Client: What is the target, and where does the binder sit?

Consultant: It is a helix-turn-helix transcriptional regulator from Bacillaceae. The site is mostly helical, with adjoining loops, and mixes aromatic and aliphatic side chains with polar and charged ones.

Client: Here is the target: MECYVNTWIDKRGYKKKWLADQLGVSDNVFSRWVNGRSIPSLENALRLAAILECRVEDLWKLSK

And the starting nanobody: QVQLAESGGGLVQAGGSLRLSCAASGRTDDIFVMGWFRQAPGKERDFVAGIGVFTGTTYYADSVKGRFTITRDNYKNTLYLQMDSLKPEDTAVYYCKGVLYFPEEESTSIVWGQGTLVTVSS

A model of the two together, with the target as the first chain:
Amino acid sequence: MECYVNTWIDKRGYKKKWLADQLGVSDNVFSRWVNGRSIPSLENALRLAAILECRVEDLWKLSK
Amino acid sequence: QVQLAESGGGLVQAGGSLRLSCAASGRTDDIFVMGWFRQAPGKERDFVAGIGVFTGTTYYADSVKGRFTITRDNYKNTLYLQMDSLKPEDTAVYYCKGVLYFPEEESTSIVWGQGTLVTVSS
């Protein structure tokens, strides 16, 4: 699983801490997603993709 | 299902102030994030400010921090942008954005207003 959340955050001009707050998760939980150490729930993936104006498939891609 | 309508744009001299409004109507209970964006002539739409509907927390682009204030009236479902110390570089069409999540449908939606023009003359 490859994670592109940092790329989209930078592209849209948001801050990780603020995004984590909107999703109701800790900074640590959000950091673990970004670092590829965990994956979000489907709900949080959908909400994050909506804020970033992209698809869930743009944020998380399966490895070959 | 949700409509956003901006107002309050206009012509103002540098150093002046303006207050934008964005009235949300329809099925507004599902909005969890709102924000202001702007698009200057020949440029892409840029983030200005955001607010969490339930958290009340705000975030600002560096270029407007300290000059612009985003607020929301929960009773009126209206988002505001107070713009102080305006500069010619703030000239743009300003857009209101709403981000929705529908738990029963497990889906999301983004809604934009039509935009309101702000012109700051030197």

How do they meet?

Consultant: The binder's CDR2 faces target Y14, K15, W18 and Q22, its CDR3 covers target E43, L46, R47, A50, I51 and E53, and its CDR1 spans the two patches. Numbering runs sequentially along each chain, not by an antibody scheme. Every structure here, and every gain, loss or tie, is computed rather than measured.

Client: The first round swaps G50L in CDR2. What happens?

Consultant: Predicted affinity is much higher, and this becomes the running best. Glycine only grazes target W18, whereas leucine lies against both Y14 and W18. It probably fills a gap beside those rings and buries hydrophobic surface. That apparently outweighs binder K97 losing its hydrogen bond to the target I51 backbone, and binder I110 leaving target A50.

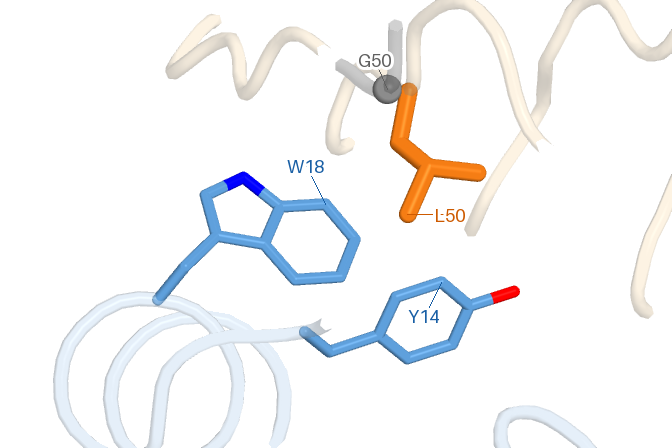
G50L beside target Y14 and W18, with the old side chain gray, the new one orange and target residues blue. Each close-up shows one of several predicted models, with close polar atoms joined by dashes; the text goes by what most predictions agree on, which may be fewer bonds.

Client: What about E106R in CDR3?

Consultant: Predicted affinity is about the same, so the swap is not kept. Both glutamate and arginine only brush target L42 and L46. Those leucines offer neither charge a partner, which may be why the reversal matters so little.

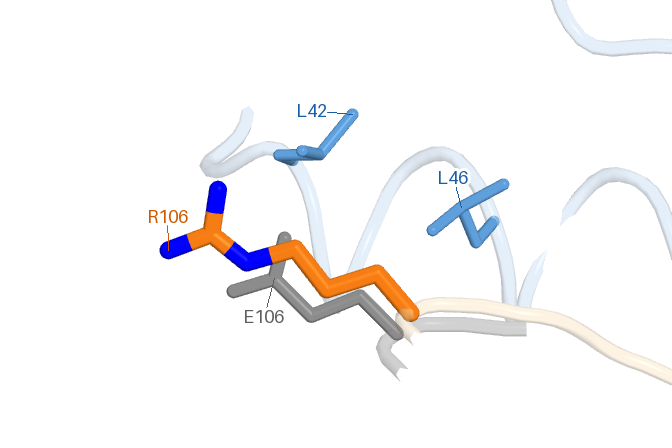
E106R with target L42 and L46.

Client: And V33I in CDR1?

Consultant: That is expected to be a much weaker binder, and valine stays. Either side chain touches target W18, Q22 and I51, so the contacts don't explain the drop. Perhaps valine already fills this space, leaving no room for another carbon.

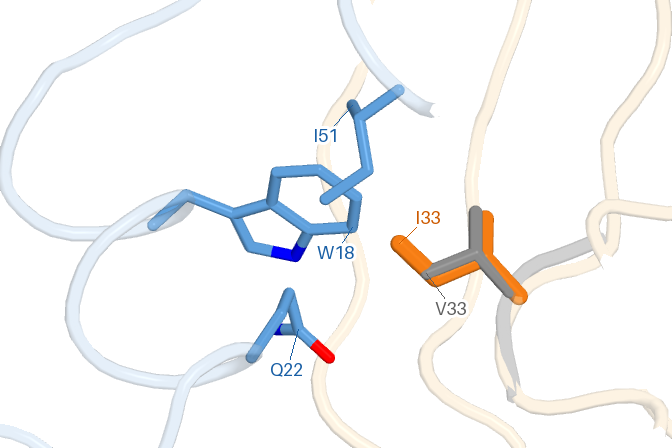
V33I with target W18, Q22 and I51.

Client: How does T58W in CDR2 fare together with K97Y in CDR3?

Consultant: Predicted affinity is far lower, and neither swap carries forward. The variant cannot be placed reliably on the target, so its contacts are unknown. Binder T58 only skims target W18, while K97 makes a salt bridge with target E53 that tyrosine cannot form. Losing it could hurt, as could tryptophan's bulk, but the two effects cannot be separated.

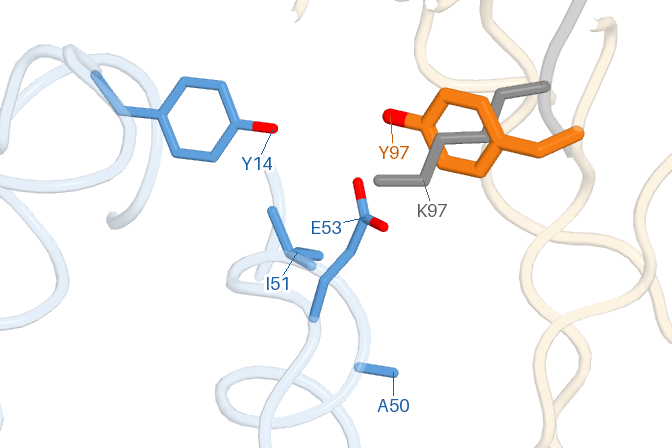
K97Y with target Y14, A50, I51 and E53.

Client: What do F102Y and E106V, both in CDR3, do?

Consultant: They give a higher predicted affinity, and both join G50L in the running best. Valine rests against target L42, which glutamate hardly reached, and a nonpolar side chain suits that leucine. Binder position 102 has no steady target contact with either ring. Valine offers the more visible explanation, though neither swap is tested alone.

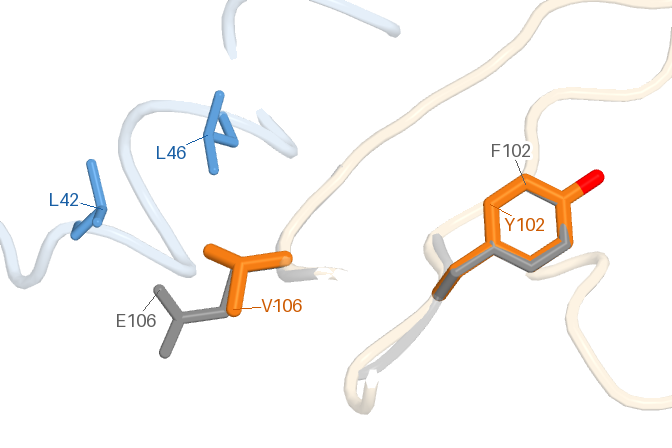
E106V and F102Y with target L42 and L46.

Client: What happens with Y101N in the same loop?

Consultant: The result is expected to be a much weaker binder, so tyrosine stays. Its ring lies against target E43 and R47, while asparagine only hydrogen-bonds to R47. Binder V99, V106 and T108 also lose their packing with target I51, L42 and L46, respectively. Binder T57 and Y102 gain hydrogen bonds, and I110 regains target A50, but these seemingly cannot replace the broad contact that the ring supports.

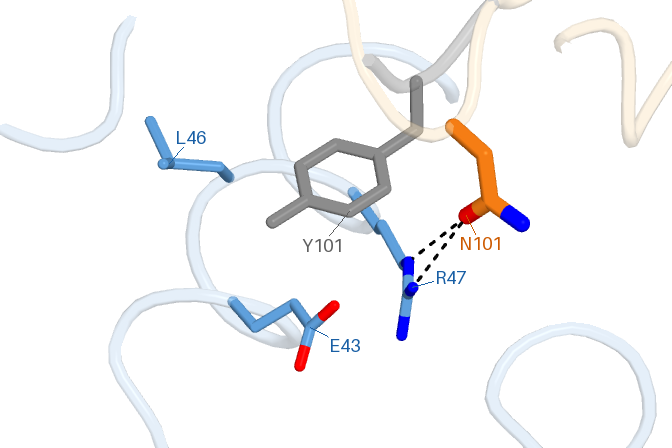
Y101N with target E43, L46 and R47.

Client: And V99I, also in CDR3?

Consultant: Predicted affinity is essentially unchanged, and the running best keeps valine. Both side chains sit against target A50 and I51. Elsewhere, binder T57 gains a hydrogen bond to target W18, and binder I110 loses contact with target E53. The extra carbon seems tolerated without adding anything useful.

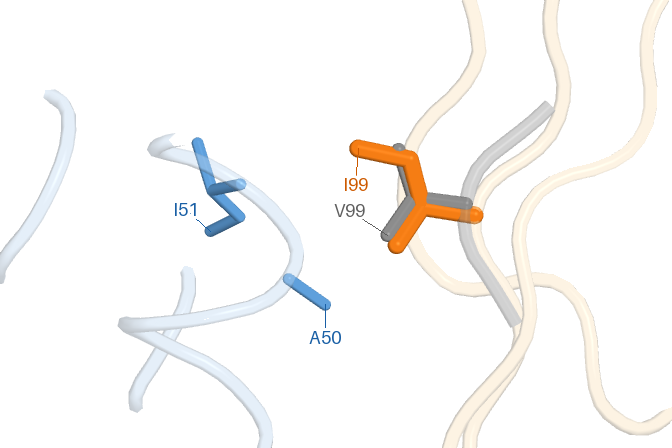
V99I with target A50 and I51.

Client: What does T58M do in CDR2?

Consultant: It leaves predicted affinity about level and is not kept. Methionine, like threonine, has only a glancing contact with target W18, suggesting a peripheral position. Binder T55 and T57 pick up contacts with target D21, to no evident benefit.

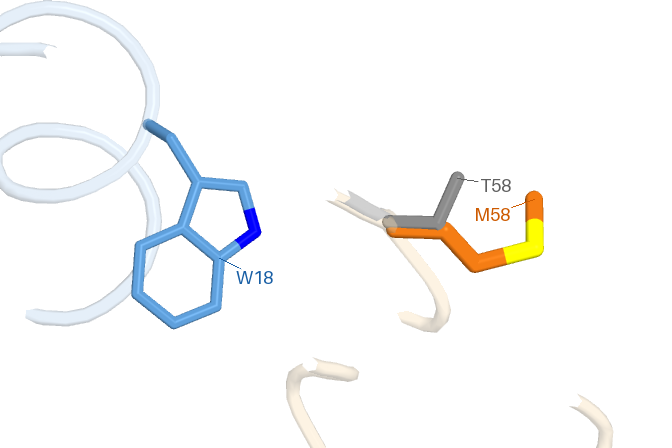
T58M with target W18.

Client: This round combines G52T in CDR2 with I110L in CDR3. How does it go?

Consultant: Predicted affinity is much lower, and both swaps are dropped. No dependable bound arrangement emerges. In the running best, G52 lightly touches target W18 and Q22, and I110 leans on target E53. Threonine might crowd the first spot, or leucine might fit the second poorly; this round cannot say which.

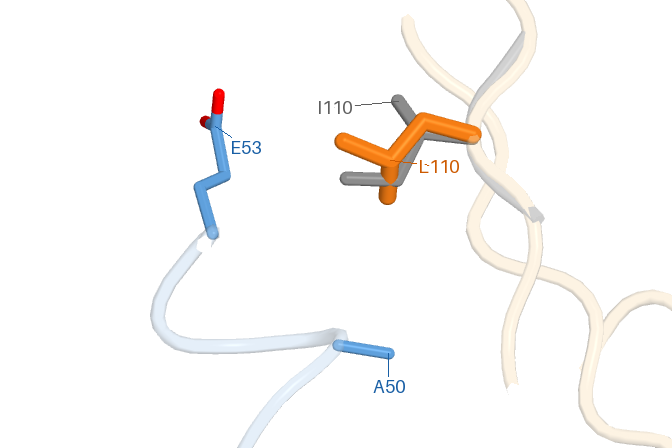
I110L with target A50 and E53, the variant overlaid on the earlier design's pose.

Client: What about I51L in the binder's CDR2?

Consultant: There is no real change in predicted affinity, so isoleucine remains. Either isomer scarcely reaches target W18, which probably makes its exact shape unimportant to the interface. Binder T57 gains a hydrogen bond to target W18, again without a payoff.

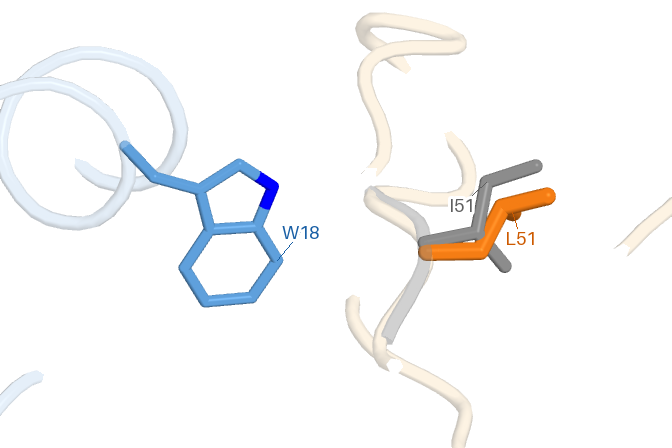
Binder I51L with target W18.

Client: And Y101I in CDR3?

Consultant: This one is expected to be a far weaker binder and is set aside. Isoleucine keeps contact with target R47 but not E43. Binder V33 and T55 lose their packing with target Q22, though binder F32 gains some, and binder V106 leaves target L42. Taken with asparagine, this suggests that neither a smaller polar nor a smaller greasy side chain replaces tyrosine's long, flat surface.

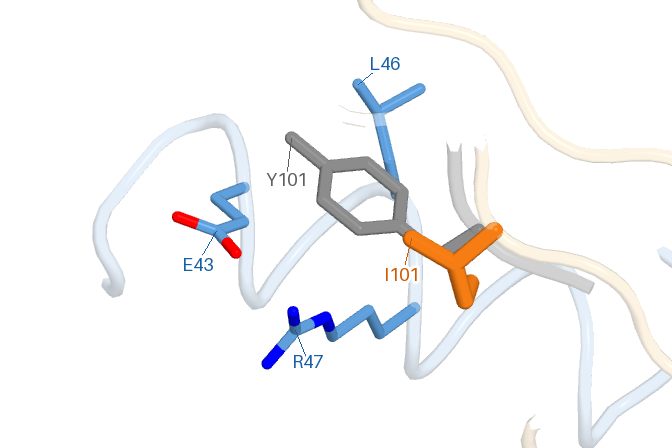
Y101I with target E43, L46 and R47.

Client: How does Y59R in CDR2 fare?

Consultant: Predicted affinity is much lower, so the running best stands. Arginine preserves tyrosine's hydrogen bond to the target G13 backbone and its contacts with target Y14, K15 and W18. However, it brings a positive charge close to that of K15, and repulsion is a likely cause.

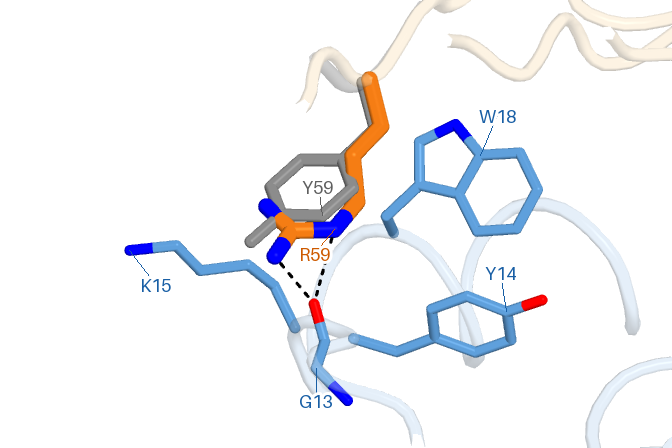
Y59R with target G13, Y14, K15 and W18.

Client: And Y59L at the same position?

Consultant: That is expected to be a stronger binder, and the swap enters the running best. Leucine gives up the hydrogen bond to target G13 but still contacts Y14, K15 and W18. The bond therefore looks dispensable. A compact, uncharged side chain may simply fit better against the two rings and the lysine's carbon chain.

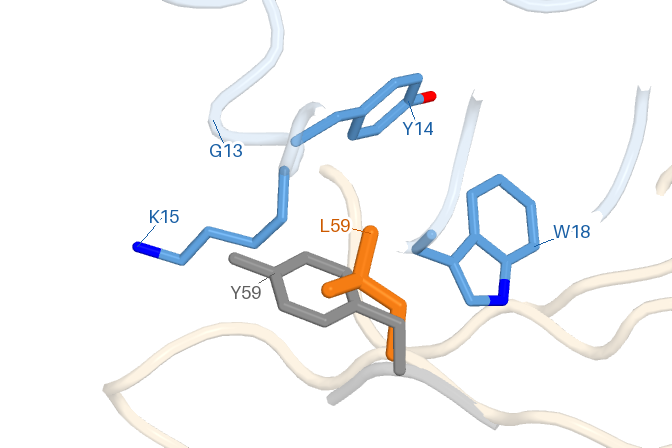
Y59L with target G13, Y14, K15 and W18.

Client: What happens with G52D in CDR2?

Consultant: Predicted affinity is far lower, and glycine stays. The variant has no trustworthy placement from which to read contacts. Where glycine just brushes target W18 and Q22, aspartate may be too large, and its charge may be unwelcome near target D21.

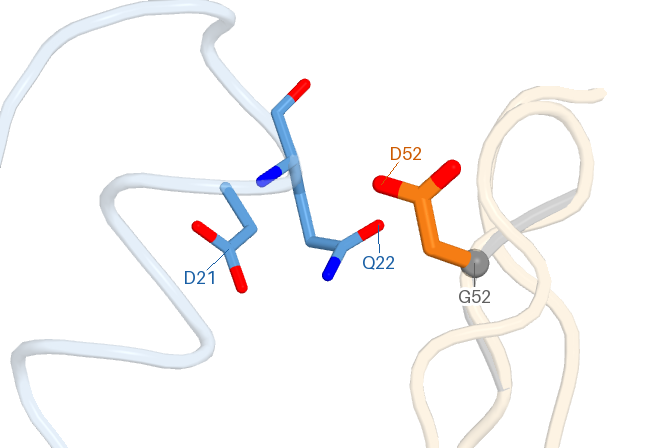
G52D with target D21 and Q22, the variant overlaid on the earlier design's pose.

Client: What about G52R in CDR2 with Y101F in CDR3?

Consultant: The pair is expected to make a much weaker binder, and neither is kept. How it would sit on the target is uncertain. Arginine adds considerable bulk near target Q22, while phenylalanine removes the hydroxyl from the ring facing target E43 and R47. The aspartate result casts suspicion on position 52, but the effect of Y101F alone is unknown.

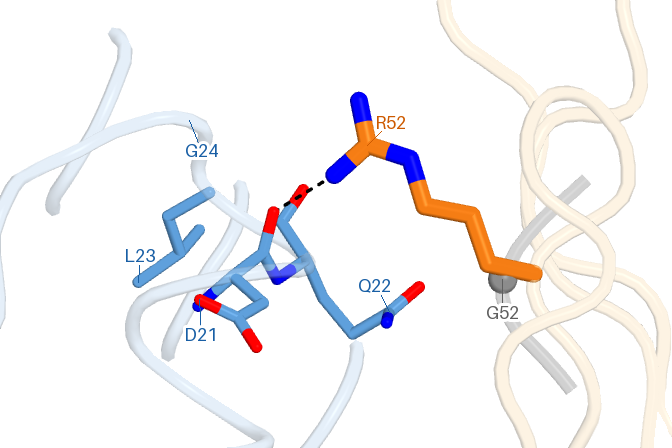
G52R with target D21, Q22, L23 and G24.

Client: What does V99L do in CDR3?

Consultant: Predicted affinity is lower, so valine remains. Leucine still meets target A50 and I51, but binder V106 loses contact with target L42. Valine and the tolerated isoleucine both branch next to the backbone, so this position may prefer that shape.

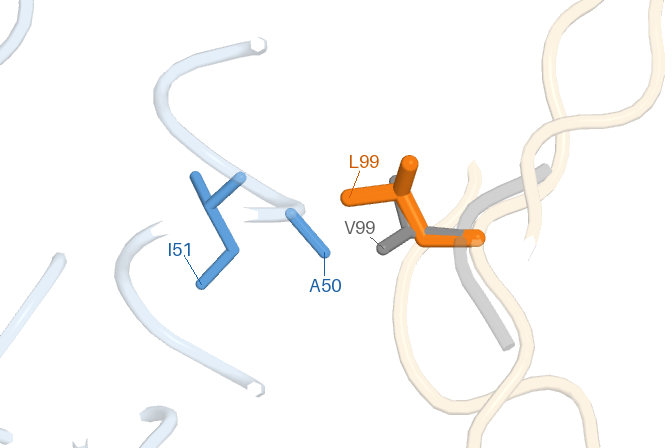
V99L with target A50 and I51.

Client: And G52N in CDR2?

Consultant: Predicted affinity is much lower, and the swap is dropped. Asparagine presses against target Q22 and hydrogen-bonds to it, but binder T55 loses both of those interactions with Q22. Binder V33 also leaves target I51, while binder T57 gains a hydrogen bond to target D21. Even a neutral side chain here appears to displace existing contacts, consistent with a need for glycine's small size or flexibility.

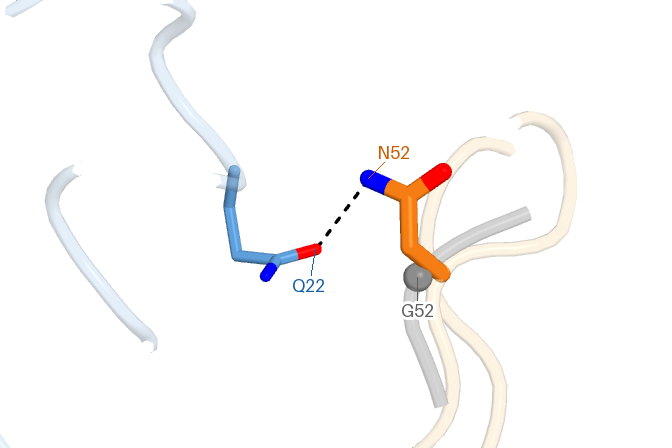
G52N with target Q22.

Client: Which design is best overall?

Consultant: The one carrying G50L, Y59L, F102Y and E106V. Its predicted affinity is much higher than the starting design's, and its interface is modelled with confidence.

Its sequence is: QVQLAESGGGLVQAGGSLRLSCAASGRTDDIFVMGWFRQAPGKERDFVALIGVFTGTTLYADSVKGRFTITRDNYKNTLYLQMDSLKPEDTAVYYCKGVLYYPEEVSTSIVWGQGTLVTVSS

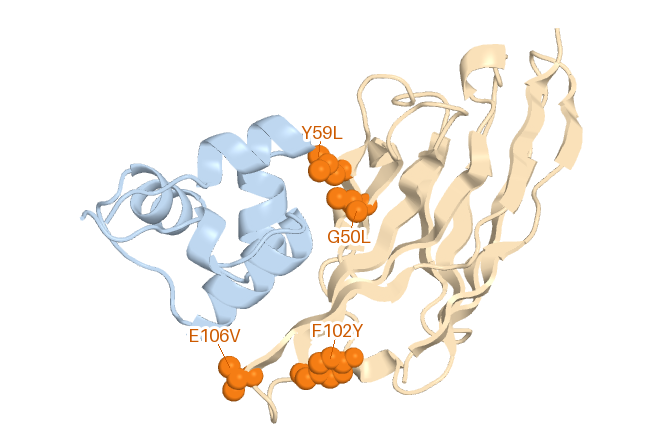
The whole final complex, with the target pale blue, the binder pale orange and side chains that differ from the start as orange spheres.

Client: So what does this target want from a binder?

Consultant: The predictions favor hydrophobic cover over target Y14 and W18, supplied by leucines at binder positions 50 and 59, with framework F47 also against Y14. Nearby, they favor valine at 33 and glycine at 52, leaving binder T55 and T57 to hydrogen-bond with target Q22.

In CDR3, they favor tyrosine at 101 across target E43 and R47, and valine or isoleucine at 99 against target A50 and I51. Valine at 106 beside target L42 is favored together with tyrosine at 102. The best design also retains the salt bridge from binder K97 to target E53, though its value is never isolated.

They argue against a positive charge at 59 near target K15, extra bulk at 33 or 52, leucine at 99, and smaller, nonaromatic side chains at 101. Across these rounds, well-fitted nonpolar contact is a better guide to predicted affinity than added hydrogen bonds.